Interviewer: The target is prefoldin subunit 6 from Blastomyces: MASQNKSLSDDINDELKAKLEEQQQLQQKALELEEFIESLEAQIPELKLLSSSARKSRGLRDIGETMTPEQEIRKYQAELQAINEKIVALQHATVLLSQGN

The starting antibody Fv, with heavy chain (HC) and light chain (LC), is: VH: QVQLEQSGAEVKKPGSSVKVSCKASGPSFFGQFISWVRQAPGQGLEWMGRILLSRGTANYAQKFQGRVTFTADKSTATSYMELRSLKSEDTAVYYCARINYSDNIGTHDVWGLGTTVTVSS VL: DIVMTQSPLSLPVIPGEPASISCRSSQSLLESDGKNYLDWYLQKPGQSPQLLIYLASNRASGVPDRFSGSGSGTDFTLTISRVEAEDVGVYYCLQSLDLLEYTFGGGTKLEIK

Backbone model:
Amino acid sequence: MASQNKSLSDDINDELKAKLEEQQQLQQKALELEEFIESLEAQIPELKLLSSSARKSRGLRDIGETMTPEQEIRKYQAELQAINEKIVALQHATVLLSQGN
Amino acid sequence: QVQLEQSGAEVKKPGSSVKVSCKASGPSFFGQFISWVRQAPGQGLEWMGRILLSRGTANYAQKFQGRVTFTADKSTATSYMELRSLKSEDTAVYYCARINYSDNIGTHDVWGLGTTVTVSS
Amino acid sequence: DIVMTQSPLSLPVIPGEPASISCRSSQSLLESDGKNYLDWYLQKPGQSPQLLIYLASNRASGVPDRFSGSGSGTDFTLTISRVEAEDVGVYYCLQSLDLLEYTFGGGTKLEIK
């Protein structure tokens, strides 16, 4: 009776800790991705003015045939949106666990 | 579900500035991009630019570059649009709208109710 | 920037009849990923705009089947197969191909005769 009550409480606390750790990892990933997107967006006006060879000589991506700068940023913005949705789900689950549900 | 709450109507004199707020409701705003869009009386929609709430990074439509500033307050999930050197032509309803990038779409799927700004002497 | 031109400016219709609204862009909106970055919005009287169609032809969630989008490149059409009274308002196209300079069309006012 008491042993089972302690084990259930320990299981809830372990799950809460795991969800909070996952949330923190996703928040850090989101911050890093946002910074990367910001850097790419700042380069778009310059990239549009440069030839493919000038981009290559500066170590910039060649985006002419397979993906434009805008397409690449859209892909990363979608990934960021997906991360945010997961963070929101974890925050909701954490609230429910802390309320004894 | 995100909801956008905008500040109340403003009456301003020519030459002054206005600052309109847009508060996003929800548990997180990582990756939340907000567009600012205006509509003069009897006129169409005009995109002014966008801001990433979490970083405060903004891109402005060319027409407004140098005259508008977007800012964000992460602690309140609020975006601000400040338009300077107001003229009578700036009389409009100012909307904020969320840009949703799910599946690479990039659409304005949630809109505020709008803030009426009237510029008159 | 990309100029978006809508026609007609005003479109009076009788309920039950079809309606068609045109949007033309100054540059192709068709990307190499095969998508056209053109959206349609409806602003009903006294309301904020609402999304109808995205990527030229996809209906947004909750949009009735009578709304359809078509076209590619520079020429796009919004079609309402049978206009209903609640469809009144101003319809706007928007290009989202240029992430740094979104541009709306001038709008088409749909009104009941």

Designer: Every structure and outcome here comes from prediction, not from an assay.

Interviewer: What is the expected effect on binding of HC R98K, numbering sequentially along each chain?

Designer: Likely an improvement, so it becomes the baseline. This CDR-H3 residue only grazes target Gln81, whether arginine or lysine. Around it, the backbones of HC Gly31 and Ile99 gain hydrogen bonds to Gln81 and HC Tyr101 settles against target Ala78, though LC Leu100 leaves target Pro45. The slimmer side chain may let the loops sit closer.

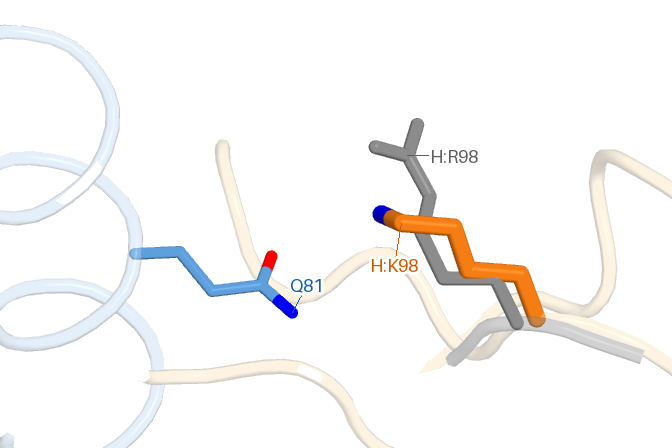
HC R98K beside target Gln81, with the old side chain gray, the new one orange and target residues blue. Only one of the repeated predictions is pictured each time, with dashes for its possible hydrogen bonds; the description keeps to bonds found in a majority of the models.

Interviewer: Does LC L100T make it a weaker binder?

Designer: Yes, weaker in the prediction. This CDR-L3 leucine rests against target Ile44, and with threonine the complex has no reliable pose. A shorter, more polar side chain probably covers that hydrophobic spot poorly.

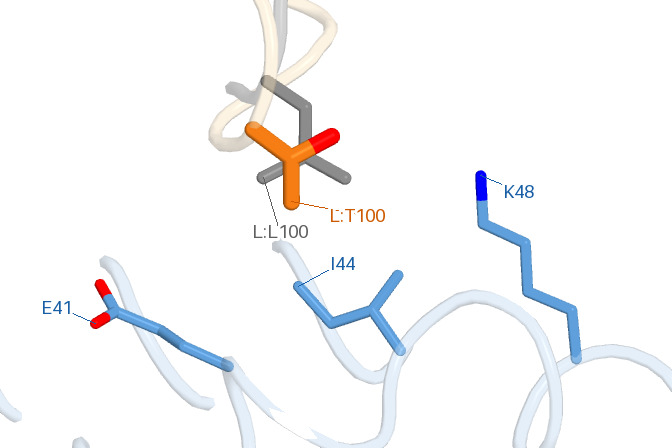
LC L100T near target Glu41, Ile44 and Lys48.

Interviewer: Is the interaction likely to be reinforced by HC R55Y/LC D98Y?

Designer: No, likely undermined badly, with no dependable pose. HC Arg55 in CDR-H2 lies along target Glu34, Glu35 and Glu38, forming salt bridges with Glu35 and Glu38, while LC Asp98 has no stable contact. Losing a positive charge on that acidic patch is the natural suspect, but the mutations aren't separated.

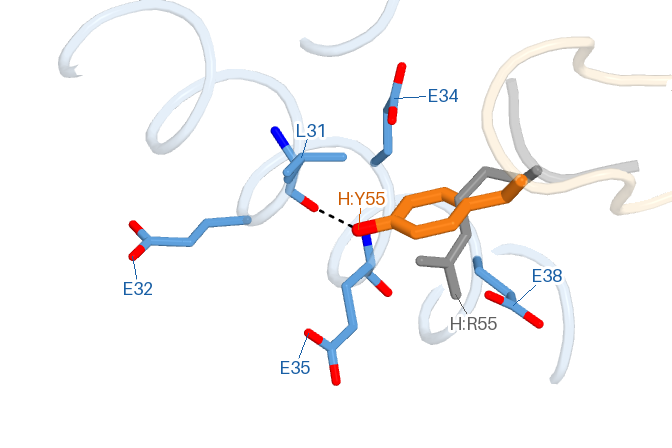
HC R55Y near target Leu31, Glu34, Glu35 and Glu38.

Interviewer: Does HC S54A tend to improve or spoil binding?

Designer: It is predicted to spoil it severely. The hydroxyl of this CDR-H2 serine hydrogen-bonds to target Glu34. Alanine removes only that hydroxyl, yet the pose becomes uncertain, which suggests the bond matters.

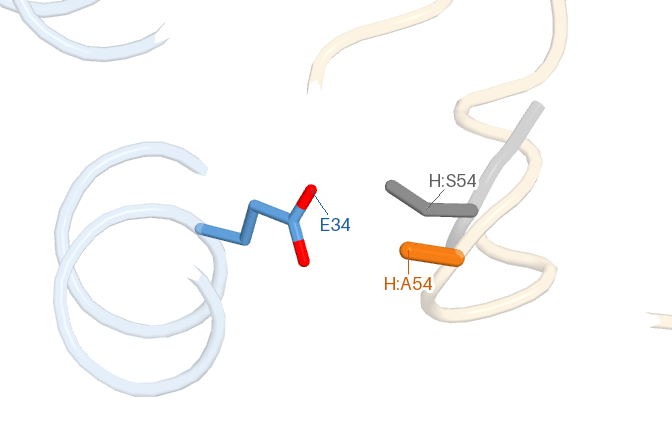
HC S54A beside target Glu34.

Interviewer: What should we expect from HC S54K?

Designer: Binding is likely much impaired, again with no trustworthy pose. Lysine might seem a good partner for target Glu34, but it is probably too long to replace serine's close hydrogen bond.

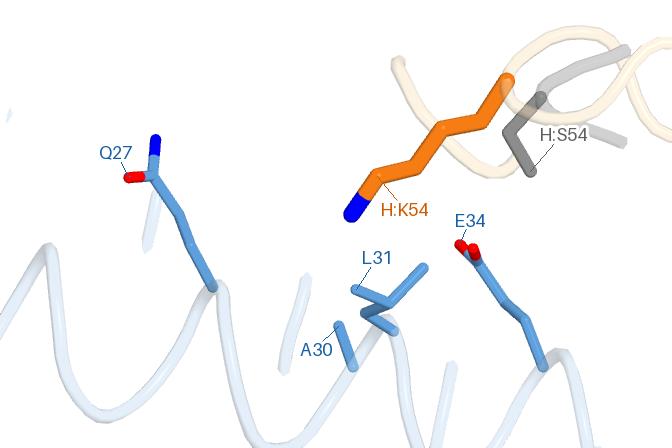
HC S54K near target Gln27, Ala30, Leu31 and Glu34.

Interviewer: Would HC N100W weaken the binder?

Designer: Yes, it is modelled as weaker. This CDR-H3 asparagine only brushes target Gln81, so little direct contact is at stake. The tryptophan variant can't be placed with confidence, and its bulk may disturb the neighbouring loops.

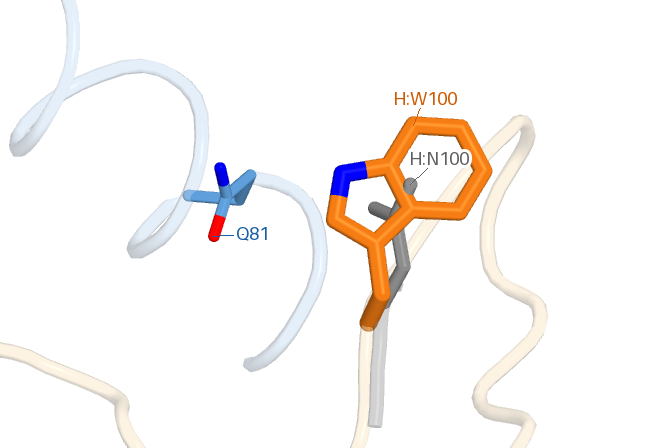
HC N100W beside target Gln81.

Interviewer: Is HC Y101I likely to strengthen the interaction?

Designer: No, likely to undermine it greatly, and no clear pose emerges. HC Tyr101 spreads across target Gln77, Ala78 and Gln81, hydrogen-bonding to Gln77 and, through its backbone, to Gln81. Branched isoleucine presumably can't replace a broad aromatic face along that helix.

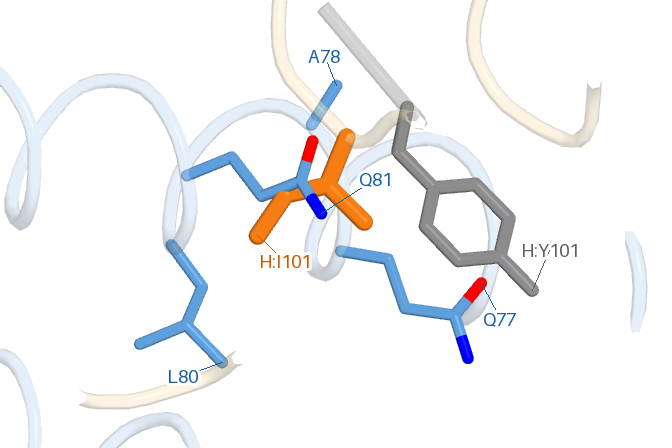
HC Y101I laid onto the earlier design's pose, near target Gln77, Ala78, Leu80 and Gln81.

Interviewer: Does HC S54R help or harm?

Designer: It is expected to harm binding, though less than alanine or lysine, and the pose is again unresolved. Even arginine's charge doesn't make up for serine's bond to target Glu34, so the site seems to need a small hydrogen-bond donor.

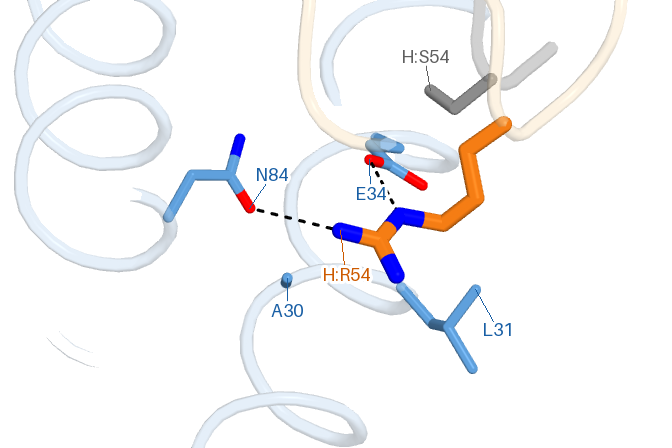
HC S54R near target Ala30, Leu31, Glu34 and Asn84.

Interviewer: How is HC F30H expected to compare with the baseline?

Designer: Binding is likely impaired. This CDR-H1 phenylalanine nestles between helices, against target Gln27, Ala30, Leu31, Glu34, Asn84 and Ile87. Histidine keeps only the backbone bond to Asn84, probably being too small and polar for the pocket. The contacts with target Gln81 and Ala78 that came with HC R98K also disappear.

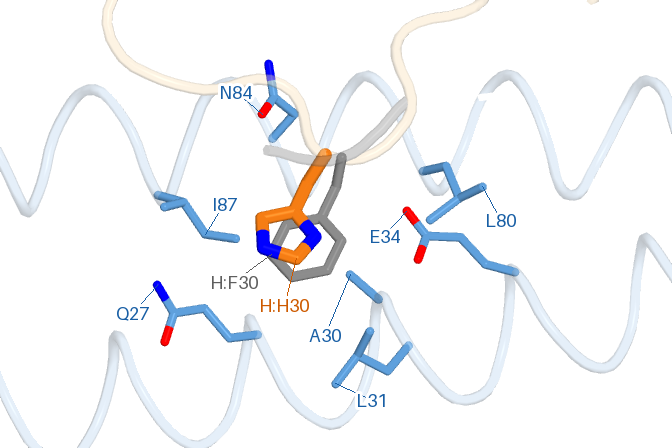
HC F30H among target Gln27, Ala30, Leu31, Asn84 and Ile87.

Interviewer: Does HC I105G give a weaker binder?

Designer: Not weaker; predicted to be far stronger, in fact, and it joins HC R98K in the baseline. Neither isoleucine nor glycine holds a steady contact with the target, so contacts don't explain this. Glycine may let CDR-H3 adopt a more suitable shape, but that is conjecture.

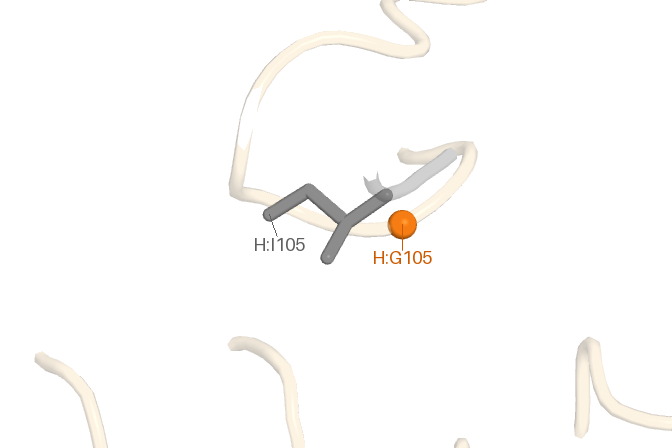
HC I105G, with no target residue close enough to be drawn.

Interviewer: Is LC E31Y/S32V likely to reinforce the interaction?

Designer: No, likely to undermine it. In CDR-L1, Glu31 forms a salt bridge with target Arg74, and Ser32 hydrogen-bonds to target Gln71. Both bonds go. The new residues still touch Gln71, while tyrosine bonds to target Thr68 and valine meets target Ile63. That appears a poor exchange, though I can't divide the blame.

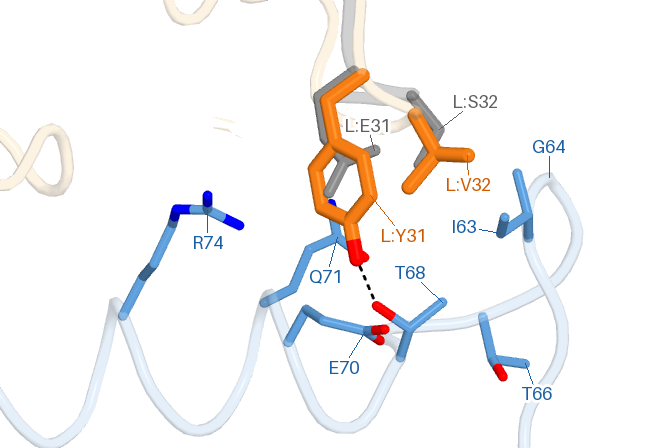
LC E31Y/S32V near target Ile63, Thr68, Gln71 and Arg74.

Interviewer: Does HC S54R/LC E31Y tend to improve or spoil binding?

Designer: In the model it spoils it badly, leaving no credible pose. The pair removes both the serine that bonds to target Glu34 and the glutamate that pairs with target Arg74. HC S54R already hurt alone on an earlier baseline, so the tyrosine's share is uncertain.

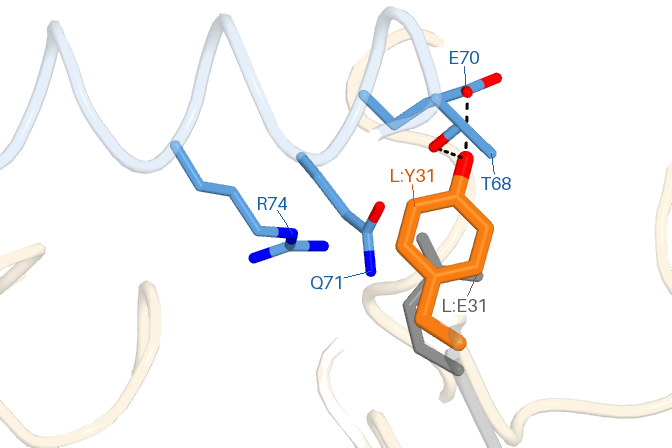
LC E31Y near target Thr68, Glu70, Gln71 and Arg74.

Interviewer: What is the outlook for HC N100Y?

Designer: Likely impaired binding. Tyrosine does more than asparagine locally, leaning on target Gln81 and hydrogen-bonding to target Glu85. But HC Phe30 loses its packing against target Asn84 and Ile87, and HC Gly31 its bond to Gln81. As with tryptophan, a large ring here may cost the neighbours more than it contributes.

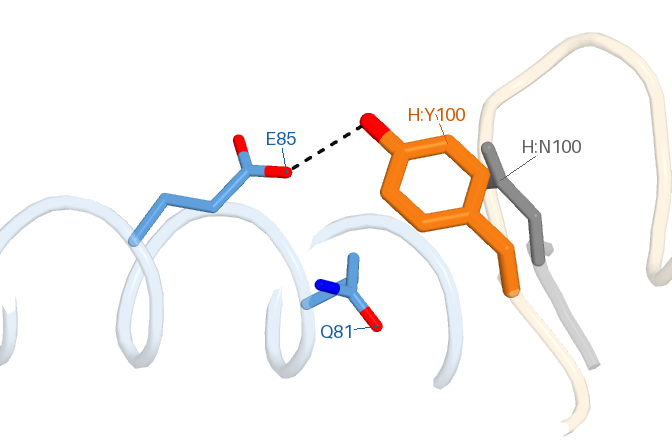
HC N100Y beside target Gln81 and Glu85.

Interviewer: On the current baseline, does HC F30H make a weaker binder?

Designer: Yes, predicted to be much weaker. Histidine again keeps the backbone bond to target Asn84 and gives up all the ring's packing. This time HC Thr57 also loses its hydrogen bond to target Glu38. The pocket seems to need its hydrophobic ring on either baseline.

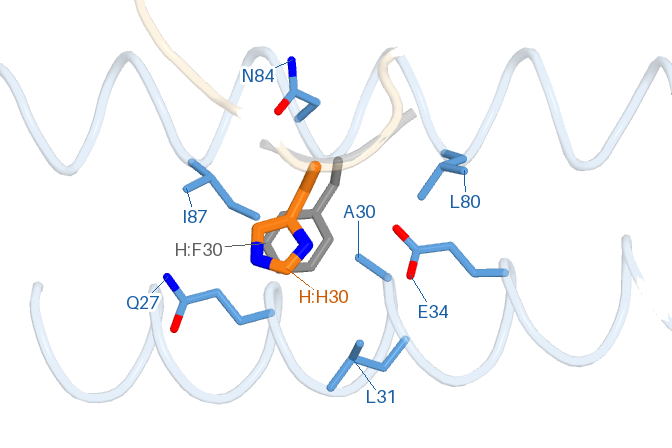
HC F30H on the baseline carrying HC I105G, among target Gln27, Ala30, Leu31, Asn84 and Ile87.

Interviewer: Is the interaction likely to be bolstered by HC L52T/LC S32F?

Designer: No, likely undermined severely. HC Leu52 in CDR-H2 lies against target Glu34, a contact the shorter threonine doesn't hold. Phenylalanine at LC 32 trades the hydrogen bond to target Gln71 for packing on target Thr68, and HC Phe30 slips off target Ile87. Either mutation could be responsible.

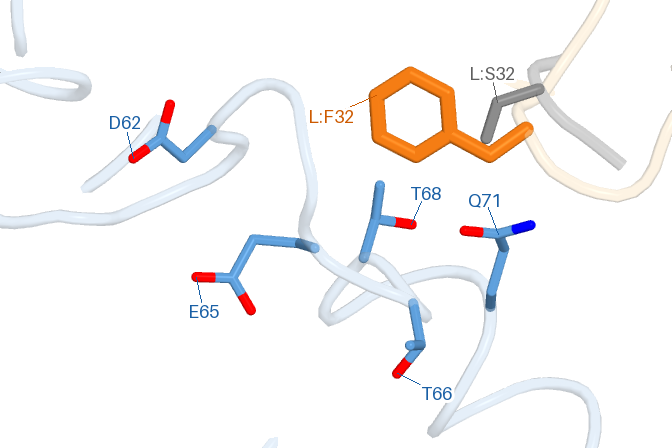
LC S32F near target Thr66, Thr68 and Gln71.

Interviewer: Does HC Q32L/LC Y37L improve binding or spoil it?

Designer: It is computed to improve it, and both mutations enter the baseline. HC 32 in CDR-H1 has no lasting target contact either way, and leucine at LC 37 in CDR-L1 packs against target Arg74 as tyrosine does. Elsewhere, HC Ser28 adds a backbone bond to target Asn84, HC Tyr101 reaches Arg74, and LC Ser32 meets target Thr66. Meanwhile HC Phe33 leaves target Leu80 and LC Leu99 leaves Arg74. The loops may be settling more favorably, but neither mutation can take the credit alone.

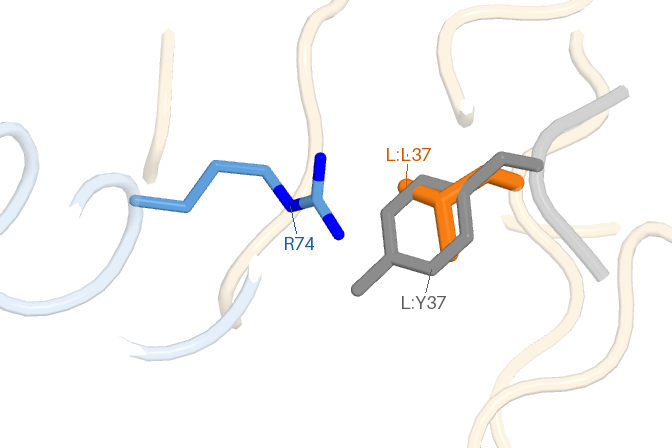
LC Y37L beside target Arg74.

Interviewer: What binding is expected with HC Y101W?

Designer: Likely comparable, so the baseline keeps its tyrosine. Tryptophan still covers target Arg74, Gln77 and Ala78, and keeps the backbone bond to target Gln81, though not the packing there. HC Asn100 and Ser102 bond to Gln81 in place of HC Gly31 and Ile99, while HC Arg55 gains packing on target Glu38 and HC Leu52 loses it on target Glu34. Set beside isoleucine, this suggests the position needs an aromatic ring.

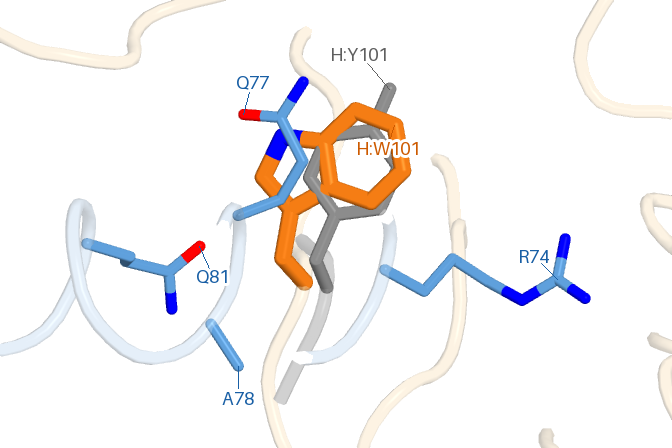
HC Y101W near target Arg74, Gln77, Ala78 and Gln81.

Interviewer: Which design comes out best overall?

Designer: The one carrying HC Q32L/R98K/I105G and LC Y37L. It is predicted to bind far better than the start, with a confidently modelled interface.

Its sequence is: VH: QVQLEQSGAEVKKPGSSVKVSCKASGPSFFGLFISWVRQAPGQGLEWMGRILLSRGTANYAQKFQGRVTFTADKSTATSYMELRSLKSEDTAVYYCAKINYSDNGGTHDVWGLGTTVTVSS VL: DIVMTQSPLSLPVIPGEPASISCRSSQSLLESDGKNLLDWYLQKPGQSPQLLIYLASNRASGVPDRFSGSGSGTDFTLTISRVEAEDVGVYYCLQSLDLLEYTFGGGTKLEIK

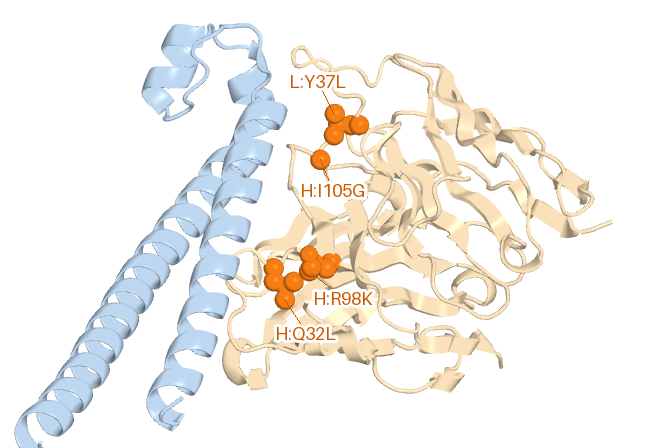
The final complex, with the target pale blue, the binder pale orange and side chains that differ from the start as orange spheres.

Interviewer: So what does this target want from a binder?

Designer: The predictions favor phenylalanine at HC 30, in the pocket by target Leu31 and Ile87, and tyrosine or tryptophan at HC 101, along target Gln77 and Ala78. The target's acidic stretch suits a small donor, serine, at HC 54 for Glu34. The best design also keeps HC Leu52 on that glutamate, HC Arg55 and Thr57 on Glu38, and HC Arg50 on Glu41, though none is tested alone.

On the light chain, they favor leucine at LC 100 against target Ile44. More tentatively, from paired mutations, they favor glutamate at LC 31 for target Arg74 and serine at LC 32 for target Gln71.

They argue against removing or lengthening the side-chain donor at HC 54, a polar ring at HC 30, large rings at HC 100, and giving up aromaticity at HC 101. The predicted gains come with smaller or similar-sized residues that touch the target little or keep an existing contact: lysine at HC 98, glycine at HC 105, and the leucines at HC 32 and LC 37 together.